User: The target is an LTXXQ motif family protein from Hyphomicrobiales, possibly just one domain of it.

Target sequence: MLDRIDGRLAFLKTELKITDEQTPSWDELAGVIRSMAESHNALMQGMLKEFEDGEFLKKPLPKRLAYQKTHLEARLEQVKAVSAAVEKLYAKLSDEQKQAADEIVLPMMGMGMGRSGGSGPRIMFR

Starting minibinder: ESEEEAYREFLRKLKKSKNKKAAREAKAFYDEFMWNFGDYPIDADEFEDTLRELLRLLIELLDQ

Here is the predicted structure of the unmutated complex.
Amino acid sequence: MLDRIDGRLAFLKTELKITDEQTPSWDELAGVIRSMAESHNALMQGMLKEFEDGEFLKKPLPKRLAYQKTHLEARLEQVKAVSAAVEKLYAKLSDEQKQAADEIVLPMMGMGMGRSGGSGPRIMFR
Amino acid sequence: ESEEEAYREFLRKLKKSKNKKAAREAKAFYDEFMWNFGDYPIDADEFEDTLRELLRLLIELLDQ
């Protein structure tokens, strides 16, 4: 099965022209993104399975809000981990690489401003 | 079938459903899923695939 996030990470590595000396820091960032994607995808599949098992509608409002809080806390930890790895890599980039990096929209930087109740997703990842 | 096409079909089925309980359940689940995962997907391709599967299951629920 193709891992499409690995393809996007390989594309970004090429676009940033990551050098051999920068590769360890790049690999660390890519590993963090991949790990977070796997965890996030497991959470999505877990929620879908909960619906299929008939458990979703049994949750009272406070438990549904607690579930949402758990997801937001996980997302915050993802952003913190990605931010730390980006800072490490960015410090090693040339000025031209920094300009290219500044144009990149990572998955953690998605835009929620146009959504308020059920339109299709808005995804910004290059 | 694209995610957008699946969503439009879901909306059509939701509007026309005679099973009000199933319609409320399907809408509630869709709304909560999008709230949790829709604004900041870490893996946009996997999110779109999962959303298509979700919409297919909800359409099936509404067809019963």
């Amino acid at each position: 099965m193709l891992d499409r996030i690995d393809g996007r990470l390989a594309f970004l590595k090429t676009e940033l022209k990551i050098t051999d000396e920068q590769t360890p820091s790049w690999d660390e960032l890519a590993g963090v993104i991949r790990s977070m994607a796997e965890s996030h995808n497991a959470l999505m599949q877990g929620m879908l399975k909960e619906f299929e098992d008939g458990e979703f509608l049994k949750k009272p409002l406070p438990k549904r809000l607690a579930y949402q809080k758990t997801h937001l806390e996980a997302r915050l930890e993802q952003v913190k981990a990605v931010s730390a790895a980006v800072e490490k890599l960015y410090a090693k980039l040339s000025d031209e690489q920094k300009q290219a990096a500044d144009e990149i929209v990572l998955p953690m930087m998605g835009m929620g401003m146009g959504r308020s109740g059920g339109s299709g997703p808005r995804i910004m990842f290059r | 079938e694209s995610e957008e096409e699946a969503y439009r079909e879901f909306l059509r089925k939701l509007k026309k459903s005679k099973n009000k309980k199933a319609a409320r359940e399907a809408k509630a689940f869709y709304d909560e899923f999008m709230w949790n995962f829709g604004d900041y997907p870490i893996d946009a391709d996997e999110f779109e695939d999962t959303l298509r599967e979700l919409l297919r299951l909800l359409i099936e629920l509404l067809d019963q």

Advisor: Every structure and outcome here is computed, and none is measured in an experiment.

User: What happens to binding if we change the binder's phenylalanine 47 to tyrosine and glutamate 53 to lysine?

Advisor: It is predicted to stay roughly unchanged. Either ring at 47 rests on target Met44, while Lys53 replaces a like-charge encounter with target Glu52 with a salt bridge. However, the binder shifts, and losses such as Trp35's hydrogen bond to target Gln68 may offset that gain. The starting design stays.

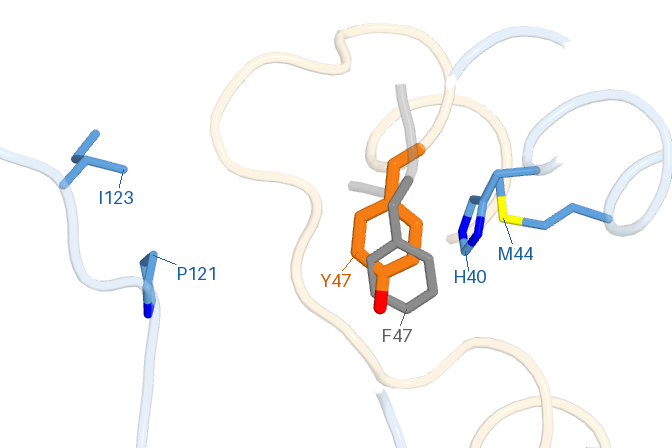
Phenylalanine 47 to tyrosine, with the old side chain gray, the new one orange, and target residues including Met44 and Ile123 blue. Dashes in these pictures mark polar contacts in a single prediction; the description keeps to bonds found in a majority of the models.

User: Are glutamate 3 to proline and alanine 44 to glycine expected to increase affinity?

Advisor: No, little change is expected, so neither is kept. Position 3 has no lasting target contact either way. Glycine gives up alanine's contact with target Ile123, which appears dispensable.

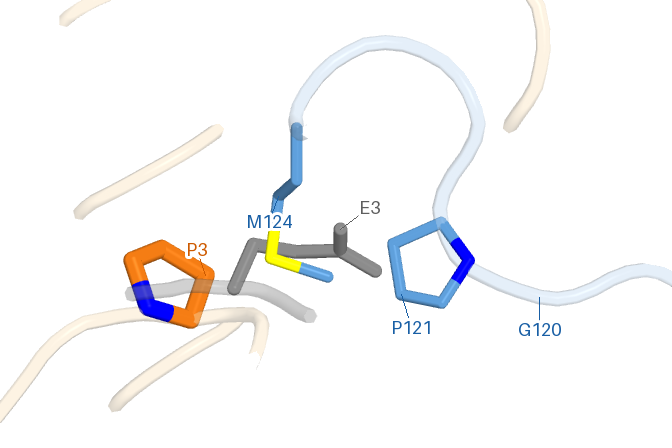
Glutamate 3 to proline, with target Gly120, Pro121 and Met124.

User: Is the binder improved by phenylalanine 33 to leucine and leucine 58 to phenylalanine?

Advisor: It appears not; predicted binding worsens sharply, and the binder has no reliable placement. In the second helix, Phe33 lies against target Met44 and Met47; in the third, Leu58 meets target Phe51. Leucine may underfill the methionine patch, or the new ring may crowd Phe51. Both edits are dropped.

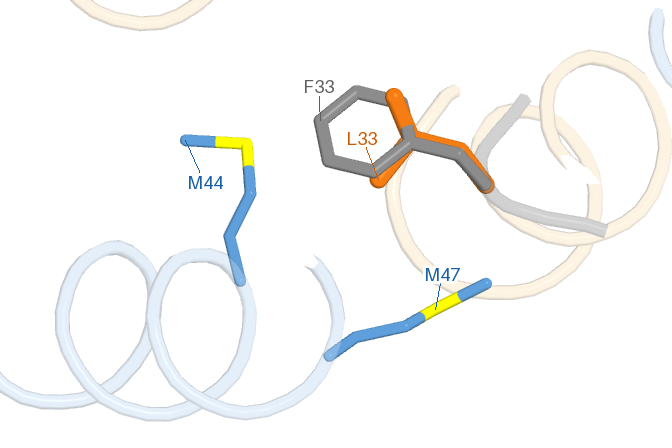
Phenylalanine 33 to leucine, with target Met44 and Met47.

User: Does the variant with phenylalanine 33 to valine and proline 41 to tryptophan beat the best design so far?

Advisor: No, it's a large predicted step backward, with an uncertain pose. Valine offers the target's methionines still less surface and suits helices poorly. Tryptophan also replaces a rigid loop proline touching target Ile123, so either edit could be responsible.

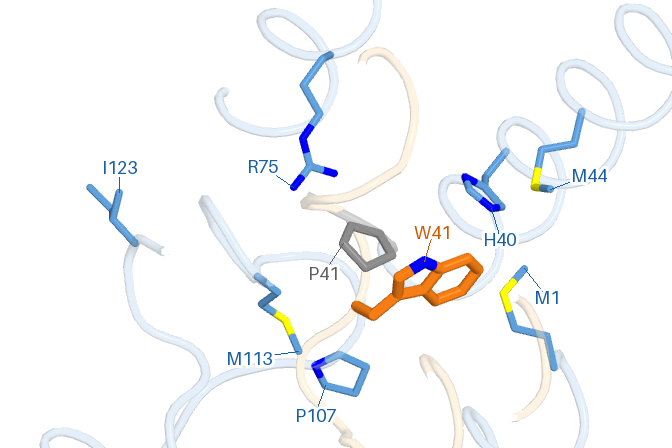
Proline 41 to tryptophan, with target residues including Pro107 and Ile123.

User: What if we go with glutamate 46 to tryptophan and leucine 51 to alanine?

Advisor: Predicted binding gets weaker, and no dependable complex emerges. Glu46 sits against target Asn41, where tryptophan may be too bulky. Leu51 has no stable target contact, but shortening it could loosen the binder's own core.

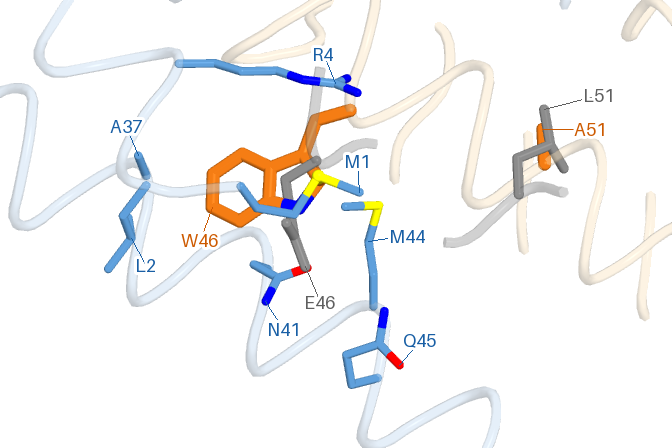
Glutamate 46 to tryptophan and leucine 51 to alanine, with target Asn41, Met44 and Gln45.

User: Should phenylalanine 37 to isoleucine and aspartate 45 to alanine raise affinity?

Advisor: No, a decrease is expected, and the pose is unresolved. Phe37 nestles among target His40, Leu43, Met44, Met47 and His71, a site that branched isoleucine probably fills less well. Alanine also removes Asp45's salt bridge to target Arg8.

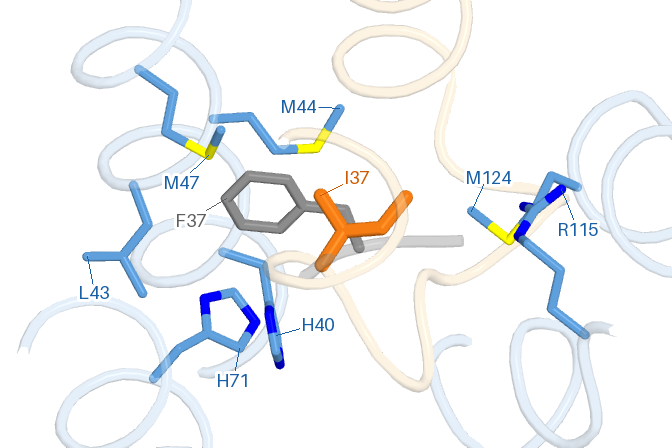
Phenylalanine 37 to isoleucine, with target His40, Leu43, Met44, Met47 and His71.

User: Is the binder improved by tyrosine 40 to methionine and leucine 54 to phenylalanine?

Advisor: It appears not; modelled binding worsens. Loop residue Tyr40 lies against target Arg75 and Gly110, and Leu54 touches target Leu48. Without a trustworthy pose for the variant, the contacts cannot say which edit hurts.

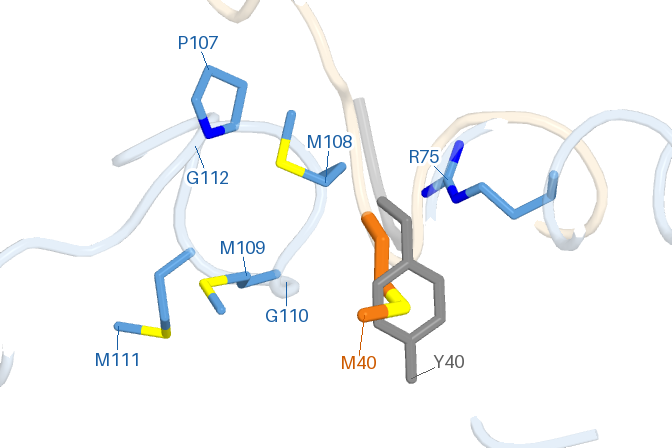
Tyrosine 40 to methionine, with target residues including Arg75 and Gly110.

User: Is the variant with glutamate 25 to alanine and asparagine 36 to serine an improvement?

Advisor: No, it's predicted to be on par. Alanine still touches target Leu57. Ser36 hydrogen-bonds to target Gln68 in place of asparagine's partner, His71, while binder Trp35 loses its own bond to Gln68. These polar contacts seem exchangeable, and the starting design stays.

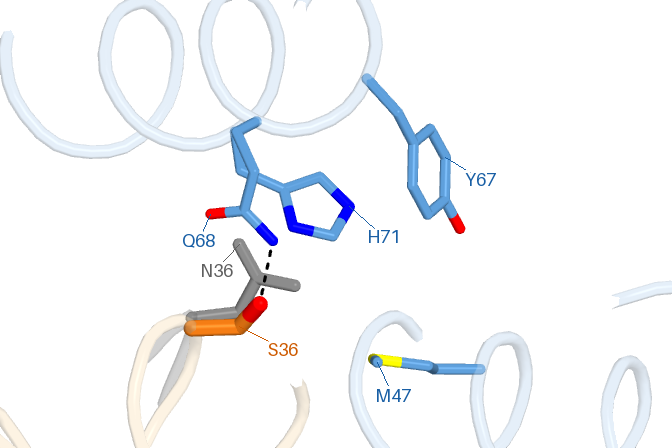
Asparagine 36 to serine, with target Gln68 and His71.

User: What happens with tyrosine 30 to arginine and leucine 57 to tyrosine?

Advisor: Predicted binding gets much weaker, with no convincing placement. Tyr30 hydrogen-bonds to the backbone of target Gly118, and binder Leu57 rests on target Leu48 and Glu52. Arginine may disrupt that bond, or the tyrosine ring may not fit.

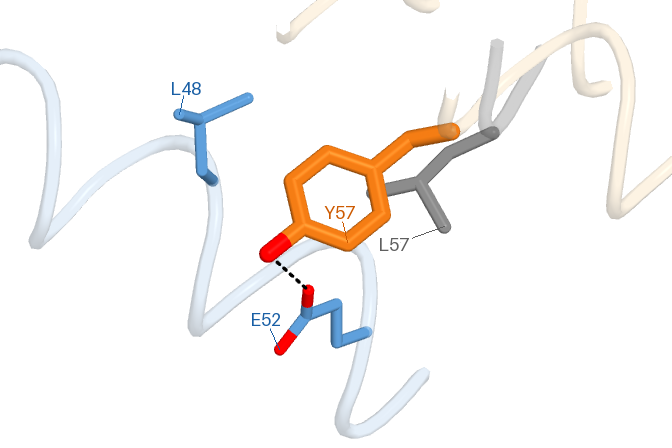
Leucine 57 to tyrosine, with target Leu48 and Glu52.

User: Are glutamate 3 to alanine and leucine 57 to glutamate expected to increase affinity?

Advisor: No, essentially no change is expected, and neither is kept. Ala3 only grazes target Met124. Glu57 loses target Leu48 and brings a like charge beside target Glu52, but the binder shifts and gains contacts with target Arg64, Leu65 and Tyr67, which may compensate.

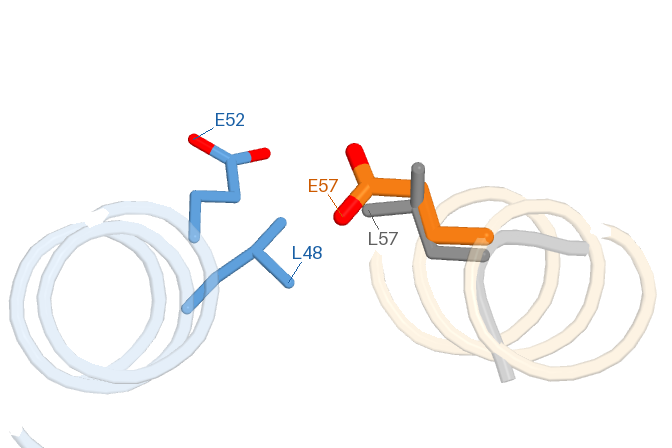
Leucine 57 to glutamate, with target Leu48 and Glu52.

User: Is the binder improved by isoleucine 42 to proline and glutamate 46 to leucine?

Advisor: It appears so in the prediction, and both edits carry forward. Pro42 keeps target Ala37, His40 and Pro107 while releasing Met36 and Met108, and Leu46 stays against target Asn41. The pose shifts, and binder Phe37's backbone gains a hydrogen bond to target His40. Proline may stiffen the loop, and leucine may suit the site better than charged glutamate or bulky tryptophan, but neither edit is isolated.

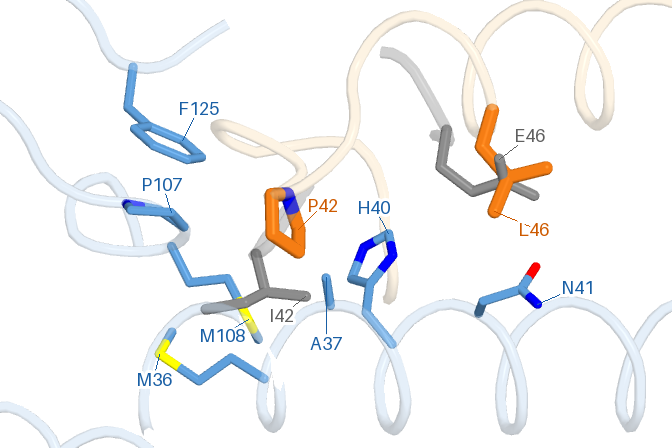
Isoleucine 42 to proline and glutamate 46 to leucine, with target Ala37, His40, Asn41 and Pro107.

User: Does the variant with phenylalanine 33 to glutamine and phenylalanine 37 to threonine beat the best design so far?

Advisor: No, it's a major predicted step backward, without a credible pose. Both rings cover target Met44 and Met47, and smaller polar side chains probably cannot bury that oily surface.

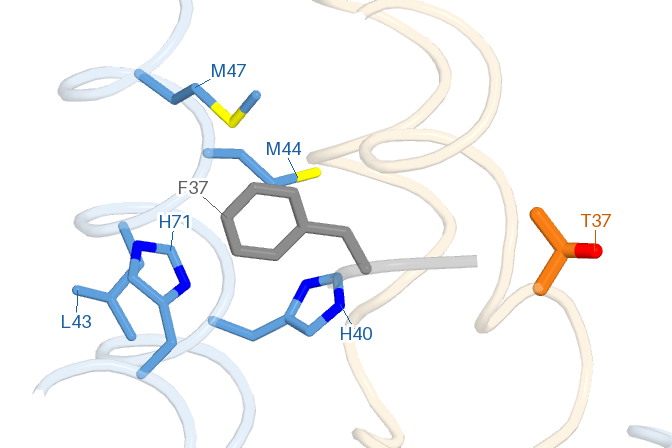
Phenylalanine 37 to threonine, laid onto the earlier design's pose, with target His40, Met44, Met47 and His71.

User: What if we go with glutamate 32 to methionine and methionine 34 to glutamate?

Advisor: Predicted binding gets weaker, so neither is kept. Met32 retains target Met47 and Phe56 and touches Gln68 without glutamate's hydrogen bond. Glu34 loses a faint contact with target Arg115, and the shifted binder lets go of target Arg126. These small changes don't clearly explain the drop.

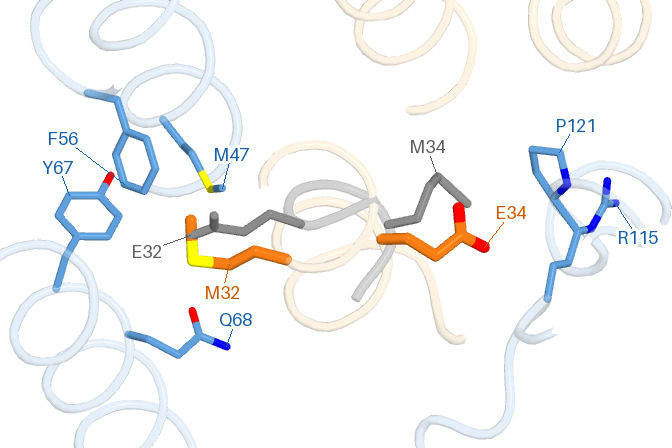
Glutamate 32 to methionine and methionine 34 to glutamate, with target Met47, Phe56, Gln68 and Arg115.

User: Should glutamate 32 to methionine with tyrosine 40 to aspartate raise affinity?

Advisor: Yes, an increase is expected, and both carry forward. Met32 makes the same contacts as in the previous trial. Asp40 trades tyrosine's contact with target Val105 for a salt bridge to Arg8 and a hydrogen bond to Met108's backbone, and the shifted loop reaches target Met1 through Asp43. Methionine at 40 could not form that salt bridge, so aspartate is a plausible contributor, though it is not tested alone.

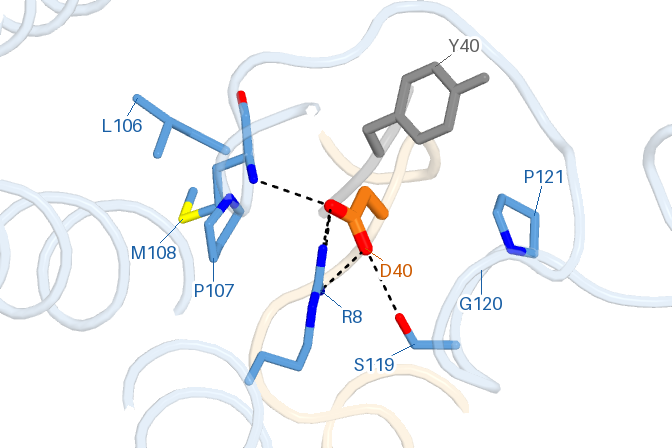
Tyrosine 40 to aspartate, with target residues including Arg8 and Met108.

User: Is the binder improved by glutamate 25 to arginine and leucine 54 to phenylalanine?

Advisor: It appears so; predicted binding strengthens, and both are kept. Arg25 hydrogen-bonds to the backbone of target Leu57, which glutamate only brushed. Phe54 keeps target Leu48 and Phe51 and adds Met47, extending the hydrophobic cover. Phe54 also appeared in a weaker variant with Met40, so that loss may reflect its partner edit or the earlier background.

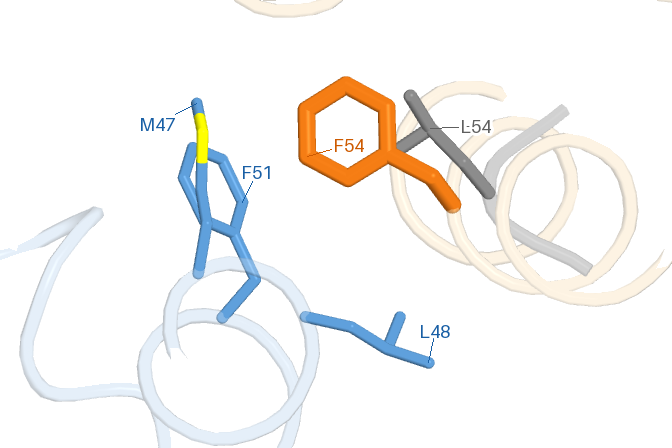
Leucine 54 to phenylalanine, with target Met47, Leu48 and Phe51.

User: Is the variant with threonine 50 to leucine and glutamate 53 to arginine an improvement?

Advisor: No, it's a predicted step backward, so both are dropped. Leu50 keeps target Met44 and Leu48 and adds Gln45, while Arg53 gains a salt bridge to target Glu52. These favorable-looking contacts don't explain the loss. The same bridge from Lys53 also came without a predicted gain.

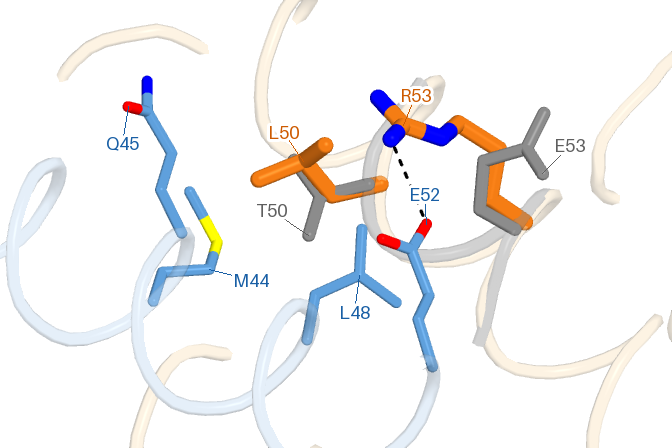
Threonine 50 to leucine and glutamate 53 to arginine, with target Met44, Gln45, Leu48 and Glu52.

User: Which design is best overall?

Advisor: The one combining Arg25, Met32, Asp40, Pro42, Leu46 and Phe54. It is predicted to bind far better than the start, with a confidently modelled interface.

Final sequence: ESEEEAYREFLRKLKKSKNKKAARRAKAFYDMFMWNFGDDPPDADLFEDTLREFLRLLIELLDQ

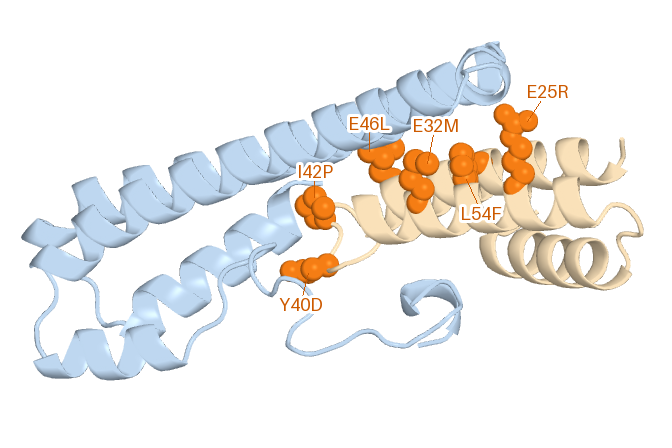
The final complex, with the target pale blue, the binder pale orange, and side chains that differ from the start as orange spheres.

User: What does this target want from a binder?

Advisor: The predictions favor hydrophobic cover over the target's Met44, Met47, Leu48, Phe51 and Phe56, supplied by binder phenylalanines 29, 33, 37, 47 and 54, along with Met32. In the loop, they favor an aspartate at 40 reaching target Arg8 and a proline at 42 against target Ala37 and His40. Leucine at 46 beside target Asn41 and arginine at 25, bonding to the target's backbone, complete the favored set.

They argue against smaller or polar replacements for Phe33 and Phe37, since every such variant fares worse. Tryptophan at 41 or 46 and tyrosine at 57 also appear only in weaker designs, and a positive charge at 53 shows no benefit. Because all edits come in pairs, these preferences are inferences about individual positions.